Swap by swap: a nanobody against a bacterial nucleotidyltransferase domain

The starting design is a nanobody of 122 residues, set against the Polymerase beta nucleotidyltransferase domain-containing protein from Bacteria. Every structure and every effect on binding described here comes from computer prediction; nothing has been measured at the bench. Numbering runs sequentially along each chain, not by an antibody scheme.

Target sequence: MNPANAHIDNQLRQVLERHPLIRLAILFGSVAKGTAGFESDLDLAVGAARPLTVQQMMALIEDLVEMSGRPIDLIDLSTVGEPLLGQIIAHGRRIIGSDTDYVNVVLKHIYNEADFVPLQKRILKERREAWIGK

Starting design: QVQLQESGGGLVQAGGSLRLSCAASGTSDRIENMGWYRQAPGKERELVAGIDDDGSAKYADSVKGRFTISRDNAKNTVYLQMNSLKPEDTAVYYCAVIALSPETGTRVRAYWGQGTQVTVSS

A model of the two together, with the target as the first chain:
């Protein structure tokens, strides 16, 4: 266990306790990897049951600024697209959130990457039906 | 990416005045909040004053009545007029900007300037 990771993770959990609508938070980027310099961004992705309002995002980012003194990159998981969502999943560390909430975000990523598979399946289904019926 | 250009710091006698400026450039992001924080030696960085895009301002209790924050939205520039300066106002003053991505609600970023020294002698 990296002691520096335990410290930032605990600080983030304390901030997130003041924002109870947030169910899932994933730290990513150089701070999560342990490669951050002194001026590196704090990169955090967060999710709630519904898309967060601007006011909710602003309240959280102000607390994160006060806690860390770093530049902040704060992302709403419910509205984030690819390829950033994939990078968050691949390289991020979950700070809070149930396994169910996390898996739902992973499934969103998998479905995004598989958007072309339904077309491929429909083409194969149509070829099969033509072959069998005649 | 936002670039912040700060100016206006320096050395001043107690009771004097300074005006800080910070211009934000290099972004199509919507600049939502702008403000000033300060950090004295051995202390944590603290909010001094903030202002939103409609001009609503907030101040730390220690500076109310002495400092005035203002904003020119056409220039994306925030100003801090500091009057009746005290030695305890001595600190590095940092411009801070909060910006929304063009996709509203997807991404919010906070940026810092490099800081400008304000020194108030007795």
């Amino acid at each position: 266990m990296n002691p520096a990771n335990a410290h930032i993770d605990n600080q983030l959990r304390q901030v997130l306790e003041r924002h109870p609508l947030i169910r899932l938070a994933i730290l990513f980027g150089s701070v999560a990897k342990g490669t951050a310099g002194f001026e590196s961004d704090l990169d955090l992705a967060v999710g709630a049951a519904r898309p967060l309002t601007v006011q909710q995002m602003m309240a959280l980012i102000e607390d994160l600024v006060e806690m860390s003194g770093r530049p902040i990159d704060l992302i709403d998981l419910s509205t984030v697209g690819e390829p950033l969502l994939g990078q968050i999943i691949a390289h991020g560390r979950r700070i809070i959130g149930s396994d169910t909430d996390y898996v739902n975000v992973v499934l969103k990523h998998i479905y995004n990457e598989a958007d072309f598979v339904p077309l491929q399946k429909r083409i194969l289904k149509e070829r099969r039906e033509a072959w069998i019926g005649k | 990416q936002v670039q912040l250009q700060e100016s206006g710091g320096g050395l001043v006698q107690a009771g004097g005045s300074l005006r800080l400026s910070c211009a934000a450039s290099g972004t199509s992001d919507r600049i939502e909040n702008m403000g000033w924080y300060r950090q004295a030696p051995g202390k944590e960085r603290e909010l001094v004053a903030g202002i939103d895009d409609d001009g609503s301002a907030k101040y730390a209790d220690s500076v109310k009545g002495r400092f005035t924050i203002s904003r020119d939205n056409a220039k994306n520039t925030v100003y801090l007029q500091m009057n009746s300066l005290k030695p305890e106002d001595t600190a590095v003053y940092y411009c801070a900007v909060i910006a929304l991505s063009p996709e509203t609600g997807t991404r919010v970023r906070a940026y810092w300037g490099q800081g400008t020294q304000v020194t108030v002698s007795s």

The nanobody sits against target helix residues such as V54, M57, M58, I61, E62 and V65, the strand from I72 to D76, and loop residues including R70, P71 and T79. Its CDR3 does most of the work. Binder residues T106, V108 and A110 form backbone-to-backbone hydrogen bonds with target D76, L74 and I72, while R107 and R109 form salt bridges with target D73. I98 and L100 pack on the helix. In CDR1, E32 and N33 touch M58, and N33 also hydrogen-bonds to E62. K58 in CDR2 forms a salt bridge with E62. Framework residues Y37 and W112 pack on V65. This design is the first reference, the running best against which a variant is compared.

Problem: A variant combines E32P in the binder's CDR1 with I98M, L100F and T104S in CDR3. How does it compare with the reference?

Solution: The combination is predicted to be strongly damaging, so the reference stays. In the reference, binder E32 and I98 pack on target M58, I98 also reaches I61, and L100 packs on V54; T104 has no steady contact. The variant has no reliably predicted placement, so its contacts cannot explain the result, and no one swap can be blamed.

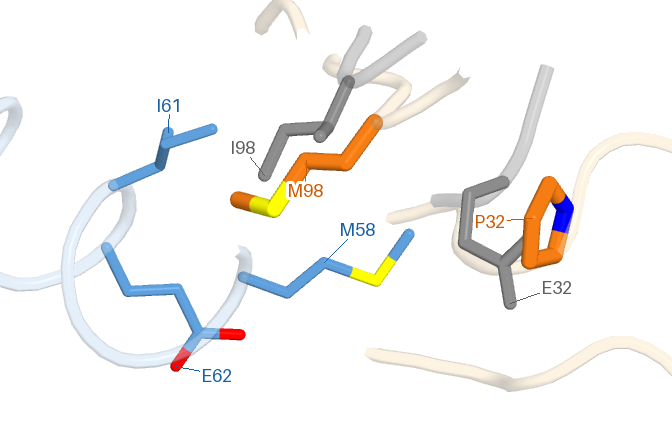
Close-up of E32P and I98M near target M58, I61 and E62, with old side chains gray, new ones orange and target residues blue. Only one of the repeated predictions is pictured each time, with dashes for its possible hydrogen bonds; some don't hold up in repeat predictions, and the text doesn't count them.

Problem: One swap is made in CDR3, G105P. Does proline suit this spot beside the target's T79 loop?

Solution: G105P is predicted to be advantageous, and it is carried forward in the new reference. Binder G105 hardly meets target T79, whereas P105 packs on I75, T79 and V80. A likely reason is that proline offers nonpolar surface that glycine lacks.

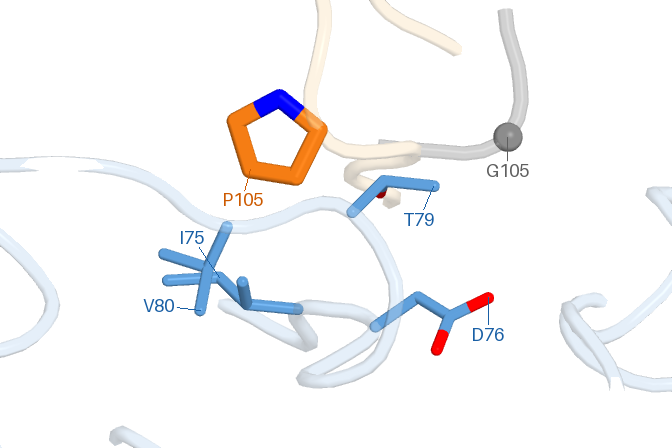
Close-up of G105P near target I75, D76, T79 and V80, with the old binder laid onto the new pose.

Problem: Four CDR3 swaps are made together: L100V, T106S, R107K and R109M. What does the calculation make of them?

Solution: It strongly disfavors them, and the reference is kept. There, binder L100 packs on target V54, T106 packs on M57 and bonds through its backbone to D76 and T79, and R107 and R109 both pair with D73. No dependable pose exists for the variant. Losing the positive charge of R109 may hurt beside acidic D73, but the swaps are not separated.

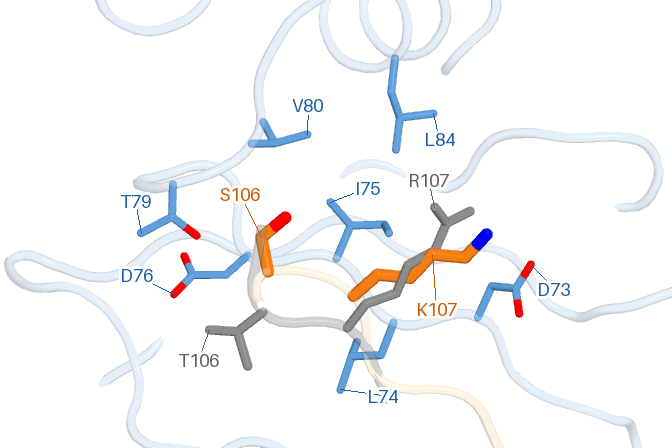
Close-up of T106S and R107K near target D73, L74, I75, D76, T79, V80 and L84.

Problem: R107K is now tested alone in CDR3. Both side chains are positively charged, so is the change neutral?

Solution: No: R107K is expected to reduce affinity, and the reference stands. Binder R107 forms a salt bridge with target D73 and packs on I75; K107 keeps the packing but loses the salt bridge. The inference is that positive charge alone is not enough here, and that the pairing with D73 matters.

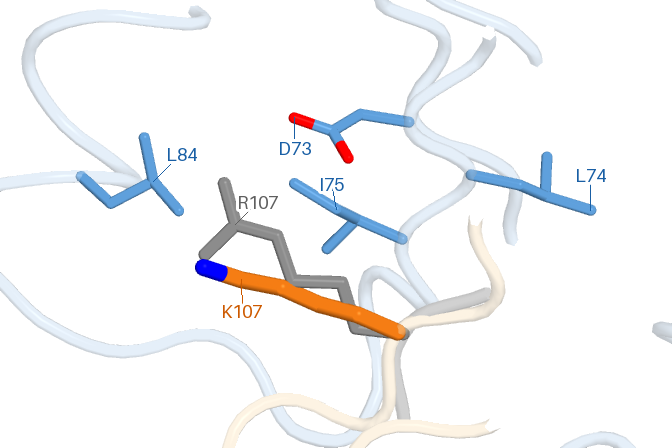
Close-up of R107K near target D73, L74, I75 and L84.

Problem: In CDR1, N33Y replaces a small polar residue with a large aromatic one. Is this tolerated?

Solution: N33Y is predicted to be severely damaging, and it is not kept. Binder N33 packs on target M58 and hydrogen-bonds to E62. The variant's position on the target is not predicted with confidence, so the contacts do not show why tyrosine fails.

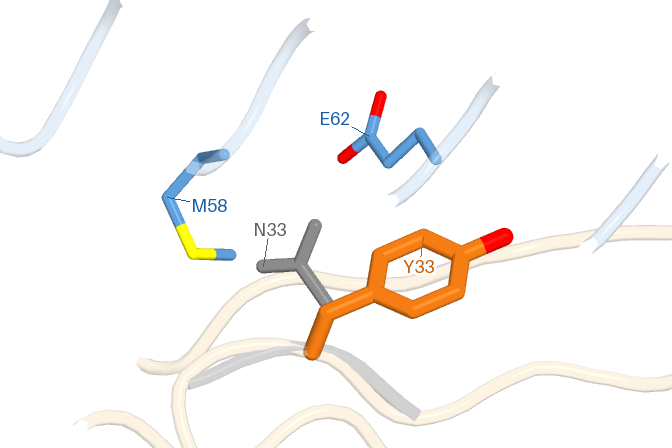
Close-up of N33Y near target M58 and E62, with the variant laid onto the earlier design's pose.

Problem: The next variant joins N33D in CDR1, A57T in CDR2 and P102R in CDR3. What follows?

Solution: The trio is expected to reduce affinity greatly, and the reference is unchanged. Binder D33 still packs on target M58, but its negative charge lies close to E62, where N33 has a hydrogen bond. Positions 57 and 102 have no steady contact before or after. Elsewhere, P105 loses T79 and V80, while T106 gives up M57 and gains a hydrogen bond to T79. Repulsion between D33 and E62 is a plausible contributor, though the swaps are not isolated.

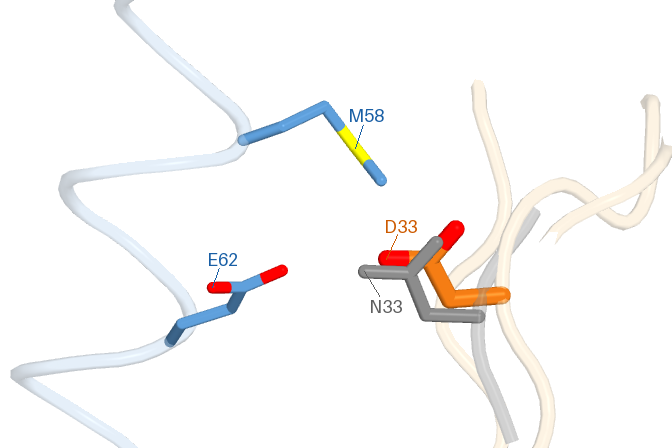
Close-up of N33D near target M58 and E62.

Problem: R109P is made alone in CDR3. Can proline stand in for arginine opposite D73?

Solution: The calculation strongly disfavors R109P, and the reference holds. Binder R109 packs on target D73 and forms a salt bridge with it. Proline has no charge to replace that pairing, which may be part of the cause, but without a trustworthy pose the new contacts are unknown.

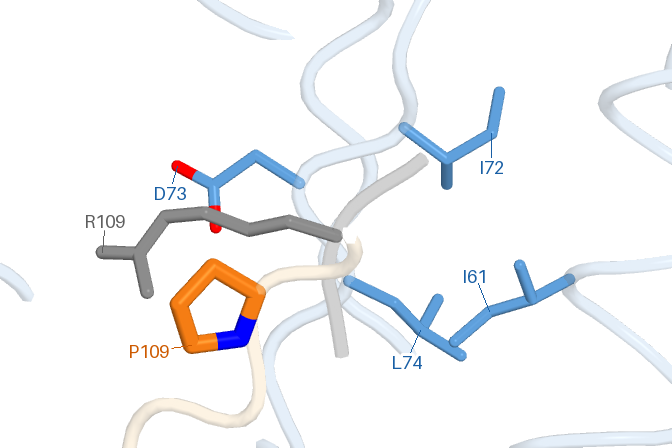
Close-up of R109P near target I61, I72, D73 and L74.

Problem: A variant pairs A57T in CDR2 with two CDR3 swaps that enlarge nonpolar side chains, V108L and A110F. Is there room for them?

Solution: The set is favored by the calculation, and all three swaps pass into the new reference. Binder V108 packs on target M57 and I61; L108 keeps both and adds M58. A110 packs on I61 and I72; F110 keeps both and adds V65. The backbone hydrogen bonds to L74 and I72 remain, and position 57 still has no steady contact. Added nonpolar packing probably helps, though the swaps' separate shares are unknown.

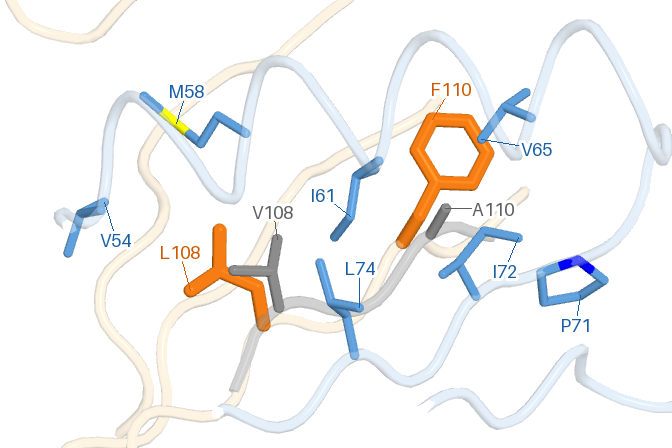
Close-up of V108L and A110F near target V54, M58, I61, V65, P71, I72 and L74.

Problem: K58Y in CDR2 is combined with T104V, R107E and F110L in CDR3. How does this variant fare?

Solution: It is predicted to be heavily damaging, and the reference remains. In that design, binder K58 pairs with target E62, R107 pairs with D73, and F110 packs on I61, V65 and I72; T104 only grazes T79. The model cannot settle on a placement for the variant. A negative E107 facing negative D73 is a plausible problem, but the four swaps are tested only together.

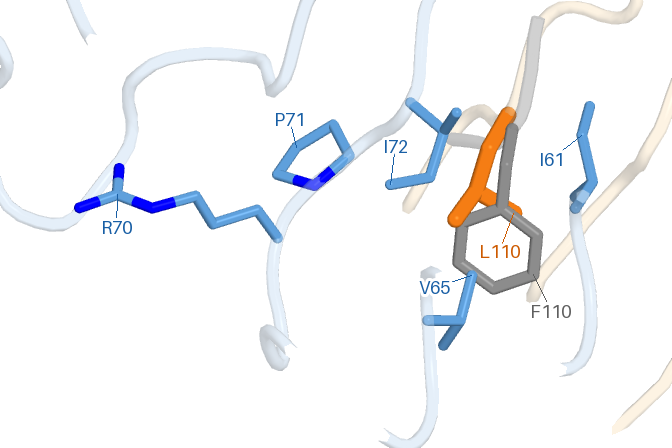
Close-up of F110L near target I61, V65, R70, P71 and I72, with the variant laid onto the earlier design's pose.

Problem: E32L in CDR1 joins I98H and R107K in CDR3. Does the calculation accept the mixture?

Solution: Far from it: the mixture is strongly disfavored, and the reference stays. Binder E32 now packs on target V54 and M58, I98 packs on M58 and I61, and R107 pairs with D73. The variant yields no convincing pose. Polar histidine may suit the nonpolar I98 site poorly, but R107K is already unfavorable alone, so blame cannot be divided.

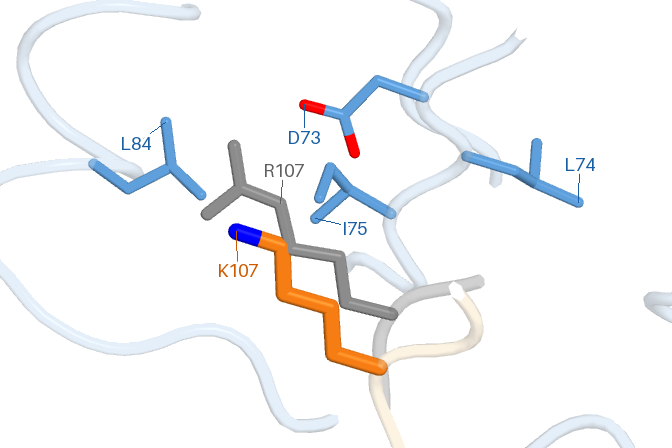
Close-up of R107K near target D73, L74, I75 and L84.

Problem: R109N in CDR3 is tried alone, exchanging a charged side chain for a neutral polar one. Is polarity enough?

Solution: Not in this reference, which is retained: R109N is predicted to be highly damaging. Binder R109 packs on target D73 and forms a salt bridge with it. Asparagine carries no charge to restore that bridge, a likely reason for the loss, though the variant's pose is too uncertain to show its contacts.

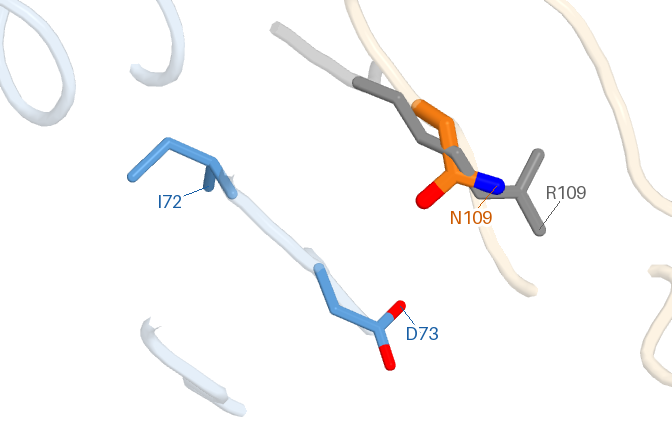
Close-up of R109N near target I72 and D73.

Problem: P105Y puts a large aromatic residue at a CDR3 position occupied by proline. Does greater size help?

Solution: P105Y is disfavored by the calculation, and P105 stays in the reference. Binder P105 packs on target I75, T79 and V80, but Y105 makes only slight contact with M57. T106 adjusts, gaining packing and side-chain hydrogen bonds with T79 while losing M57 and its backbone hydrogen bond to T79. The lost proline packing is probably not repaid.

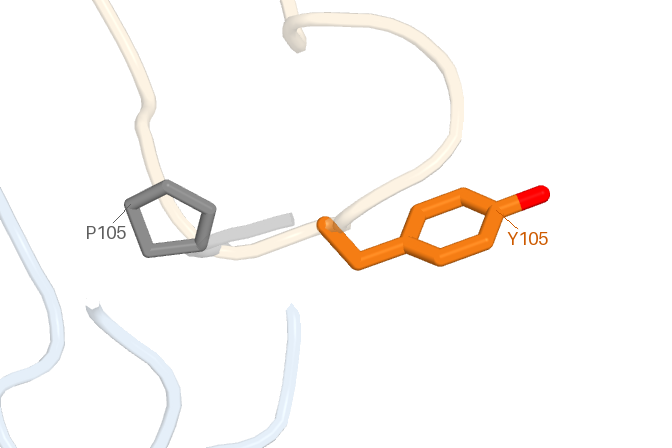
Close-up of P105Y, with the old binder laid onto the new pose and no target residue close enough to be drawn.

Problem: E32Y in CDR1 is combined with L100R, R107I and F110W in CDR3. What is the predicted effect?

Solution: Affinity is expected to fall sharply, so the reference is kept. Binder Y32 still packs on target V54 and M58, and W110 keeps all the listed contacts of F110. R100 has only a slight touch on V54. I107 packs on D73, I75 and L84 but loses the salt bridge to D73. N33 gains a hydrogen bond to E62, while Y37 loses V65 and P105 loses I75 and T79. The missing charge at 107 may contribute, but the result belongs to the combination.

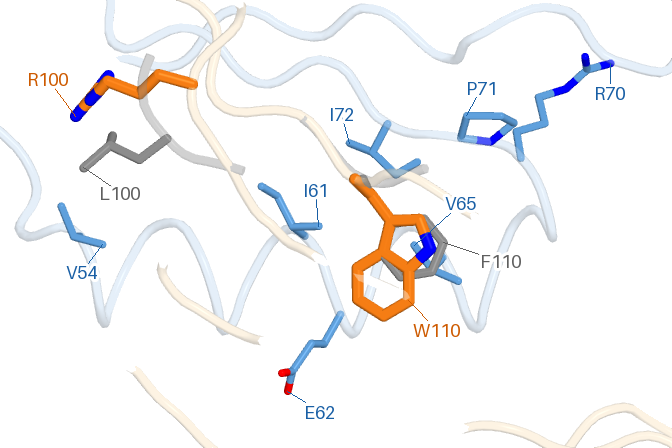
Close-up of L100R and F110W near target V54, I61, E62, V65, R70, P71 and I72.

Problem: K58N in CDR2 is joined by T106N and F110V in CDR3. Is the trio tolerated?

Solution: It is predicted to be very damaging, leaving the reference in place. There, binder K58 pairs with target E62, T106 packs on M57 and bonds through its backbone to D76 and T79, and F110 packs on I61, V65 and I72. With no secure pose for the variant, contacts cannot single out a culprit; the loss of positive charge opposite E62 is one possibility.

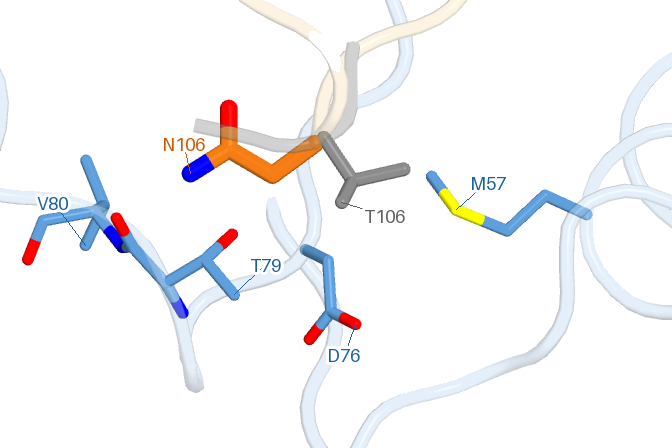
Close-up of T106N near target M57, D76, T79 and V80, with the variant laid onto the earlier design's pose.

Problem: Four neighboring CDR3 positions change at once: P105L, T106S, R107F and L108F. Can this stretch absorb them?

Solution: The calculation strongly disfavors the combination, and the reference survives. These binder residues pack on target residues from M57 to V80, with R107 also pairing with D73 and L108 bonding backbone to backbone with L74. The variant's pose is unreliable. Uncharged F107 cannot form that salt bridge, a likely contributor, but no swap is isolated.

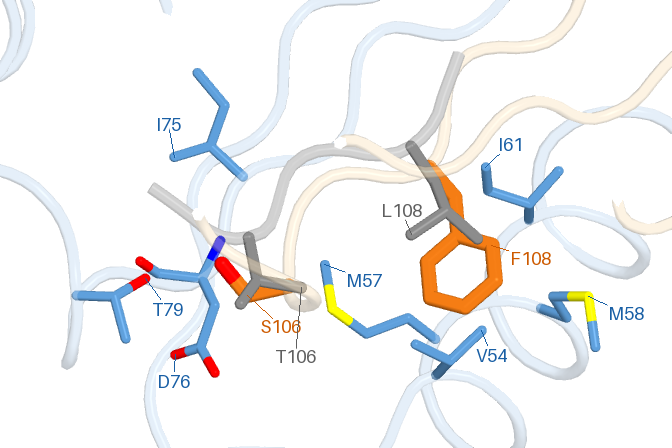
Close-up of T106S and L108F near target V54, M57, M58, I61, I75, D76 and T79, with the variant laid onto the earlier design's pose.

Problem: R30I and E32K in CDR1 are made with T106G in CDR3. What happens when charge and side-chain size change together?

Solution: The trio is expected to enhance affinity, and it enters the new reference. Position 30 has no steady contact before or after. Binder K32 keeps target V54 but loses M58; G106 keeps the backbone hydrogen bond to D76 but loses M57 and the bond to T79. L100 loses V54, P105 loses I75 and T79, and W112 gains R70. These contacts do not explain the improvement. Positive charge at 32 may suit a target surface that includes acidic E62, but that is only an inference.

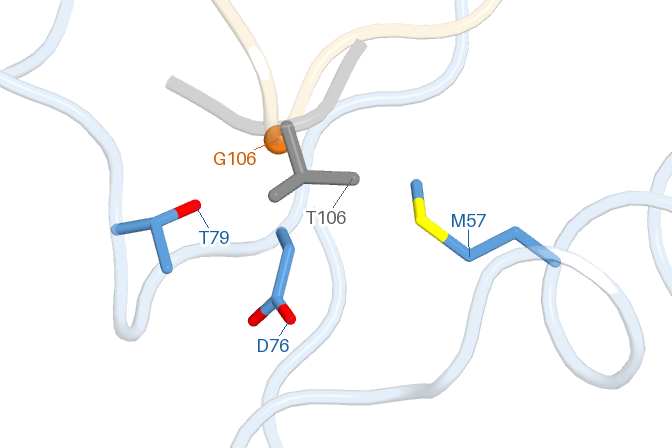
Close-up of T106G near target M57, D76 and T79.

Problem: L108I, F110D and Y111N are made together in CDR3. Does the target's nonpolar patch accept them?

Solution: The set is predicted to be severely damaging, and the reference is unchanged. Binder I108 keeps target M57 and I61 and adds V54. D110 keeps I61 and I72 but loses V65, and both positions retain their backbone hydrogen bonds. N111 loses a slight touch on P71, I98 loses I61, and W112 trades G69 and R70 for P71. A charged aspartate probably suits the nonpolar patch badly, though the swaps are not separated.

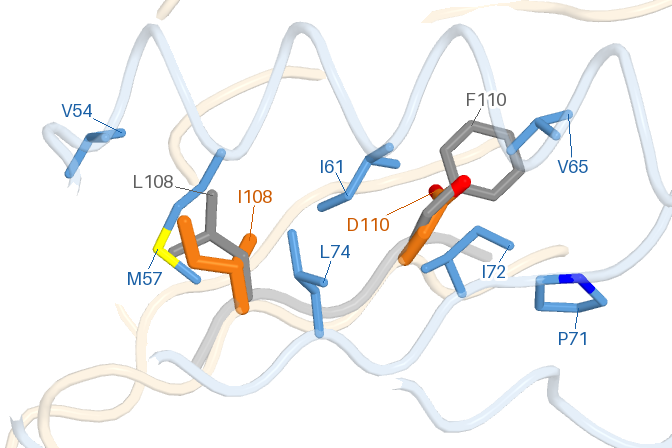
Close-up of L108I and F110D near target V54, M57, I61, V65, P71, I72 and L74.

Problem: I31V and N33R in CDR1 are combined with P102R and R109N in CDR3. Can this set work in the present reference?

Solution: Yes: the set is predicted to be advantageous, and all four swaps are adopted. Binder N33 barely meets target M58 here, whereas R33 packs on M58 and E62 and forms a salt bridge with E62, as K58 loses its own. R109 here packs on D73 without a salt bridge; N109 keeps that packing and hydrogen-bonds to D73 and to the backbone of I72. W112 gains P71 and a hydrogen bond to the backbone of G69, but loses packing on G69 and R70. Positions 31 and 102 have no steady contact. The new charge pairing at 33 is a likely help, but no swap is isolated.

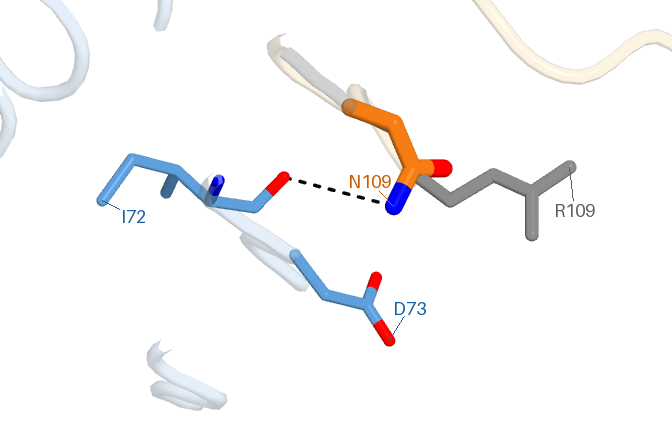
Close-up of R109N near target I72 and D73.

This last reference is the overall best, and it is predicted to bind far better than the starting design, with a confidently modelled interface.

Final design: QVQLQESGGGLVQAGGSLRLSCAASGTSDIVKRMGWYRQAPGKERELVAGIDDDGSTKYADSVKGRFTISRDNAKNTVYLQMNSLKPEDTAVYYCAVIALSRETPGRLNFYWGQGTQVTVSS

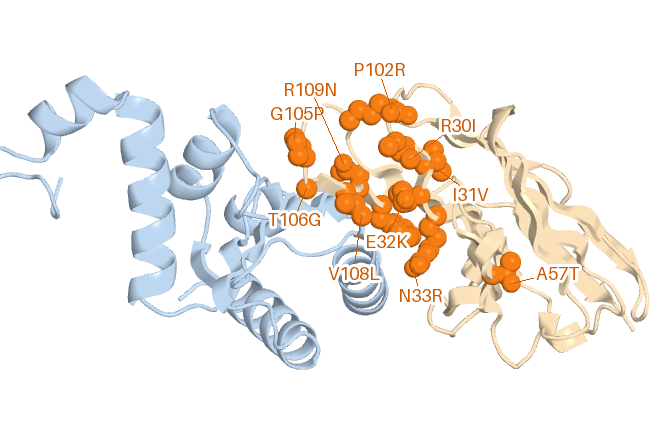
The whole final complex, with the target pale blue, the binder pale orange and the side chains that differ from the start shown as orange spheres.

What does this target want from a binder? The predictions favor a CDR3 that runs along the strand from I72 to D76, with binder residues 106, 108 and 110 holding backbone hydrogen bonds to D76, L74 and I72. At 108 and 110 they favor leucine and phenylalanine against M57, I61, V65 and I72. Every later replacement there fares worse, but always in company, and tryptophan at 110 does so while keeping its contacts.

Position 107 favors arginine, which pairs with D73; lysine is worse even alone. Position 105 favors proline over both glycine and tyrosine in single-swap tests. At 106, glycine appears in a favored set, while serine and asparagine appear only in disfavored ones.

Facing E62, the predictions favor positive charge: arginine at 33 in the final design, after lysine at 58 in earlier ones. Aspartate at 33 is best avoided, with the caution that it is tested only in a group. Lysine at 32 also belongs to a favored set, though its contacts do not say why.

Position 109 depends on its surroundings. Asparagine is strongly disfavored alone in an earlier reference, yet is part of the final design, where it hydrogen-bonds to D73 and the backbone of I72. Proline fails there alone. Framework residues Y37 and W112, never changed, complete the interface by packing on V65, with W112 also reaching P71 and the backbone of G69.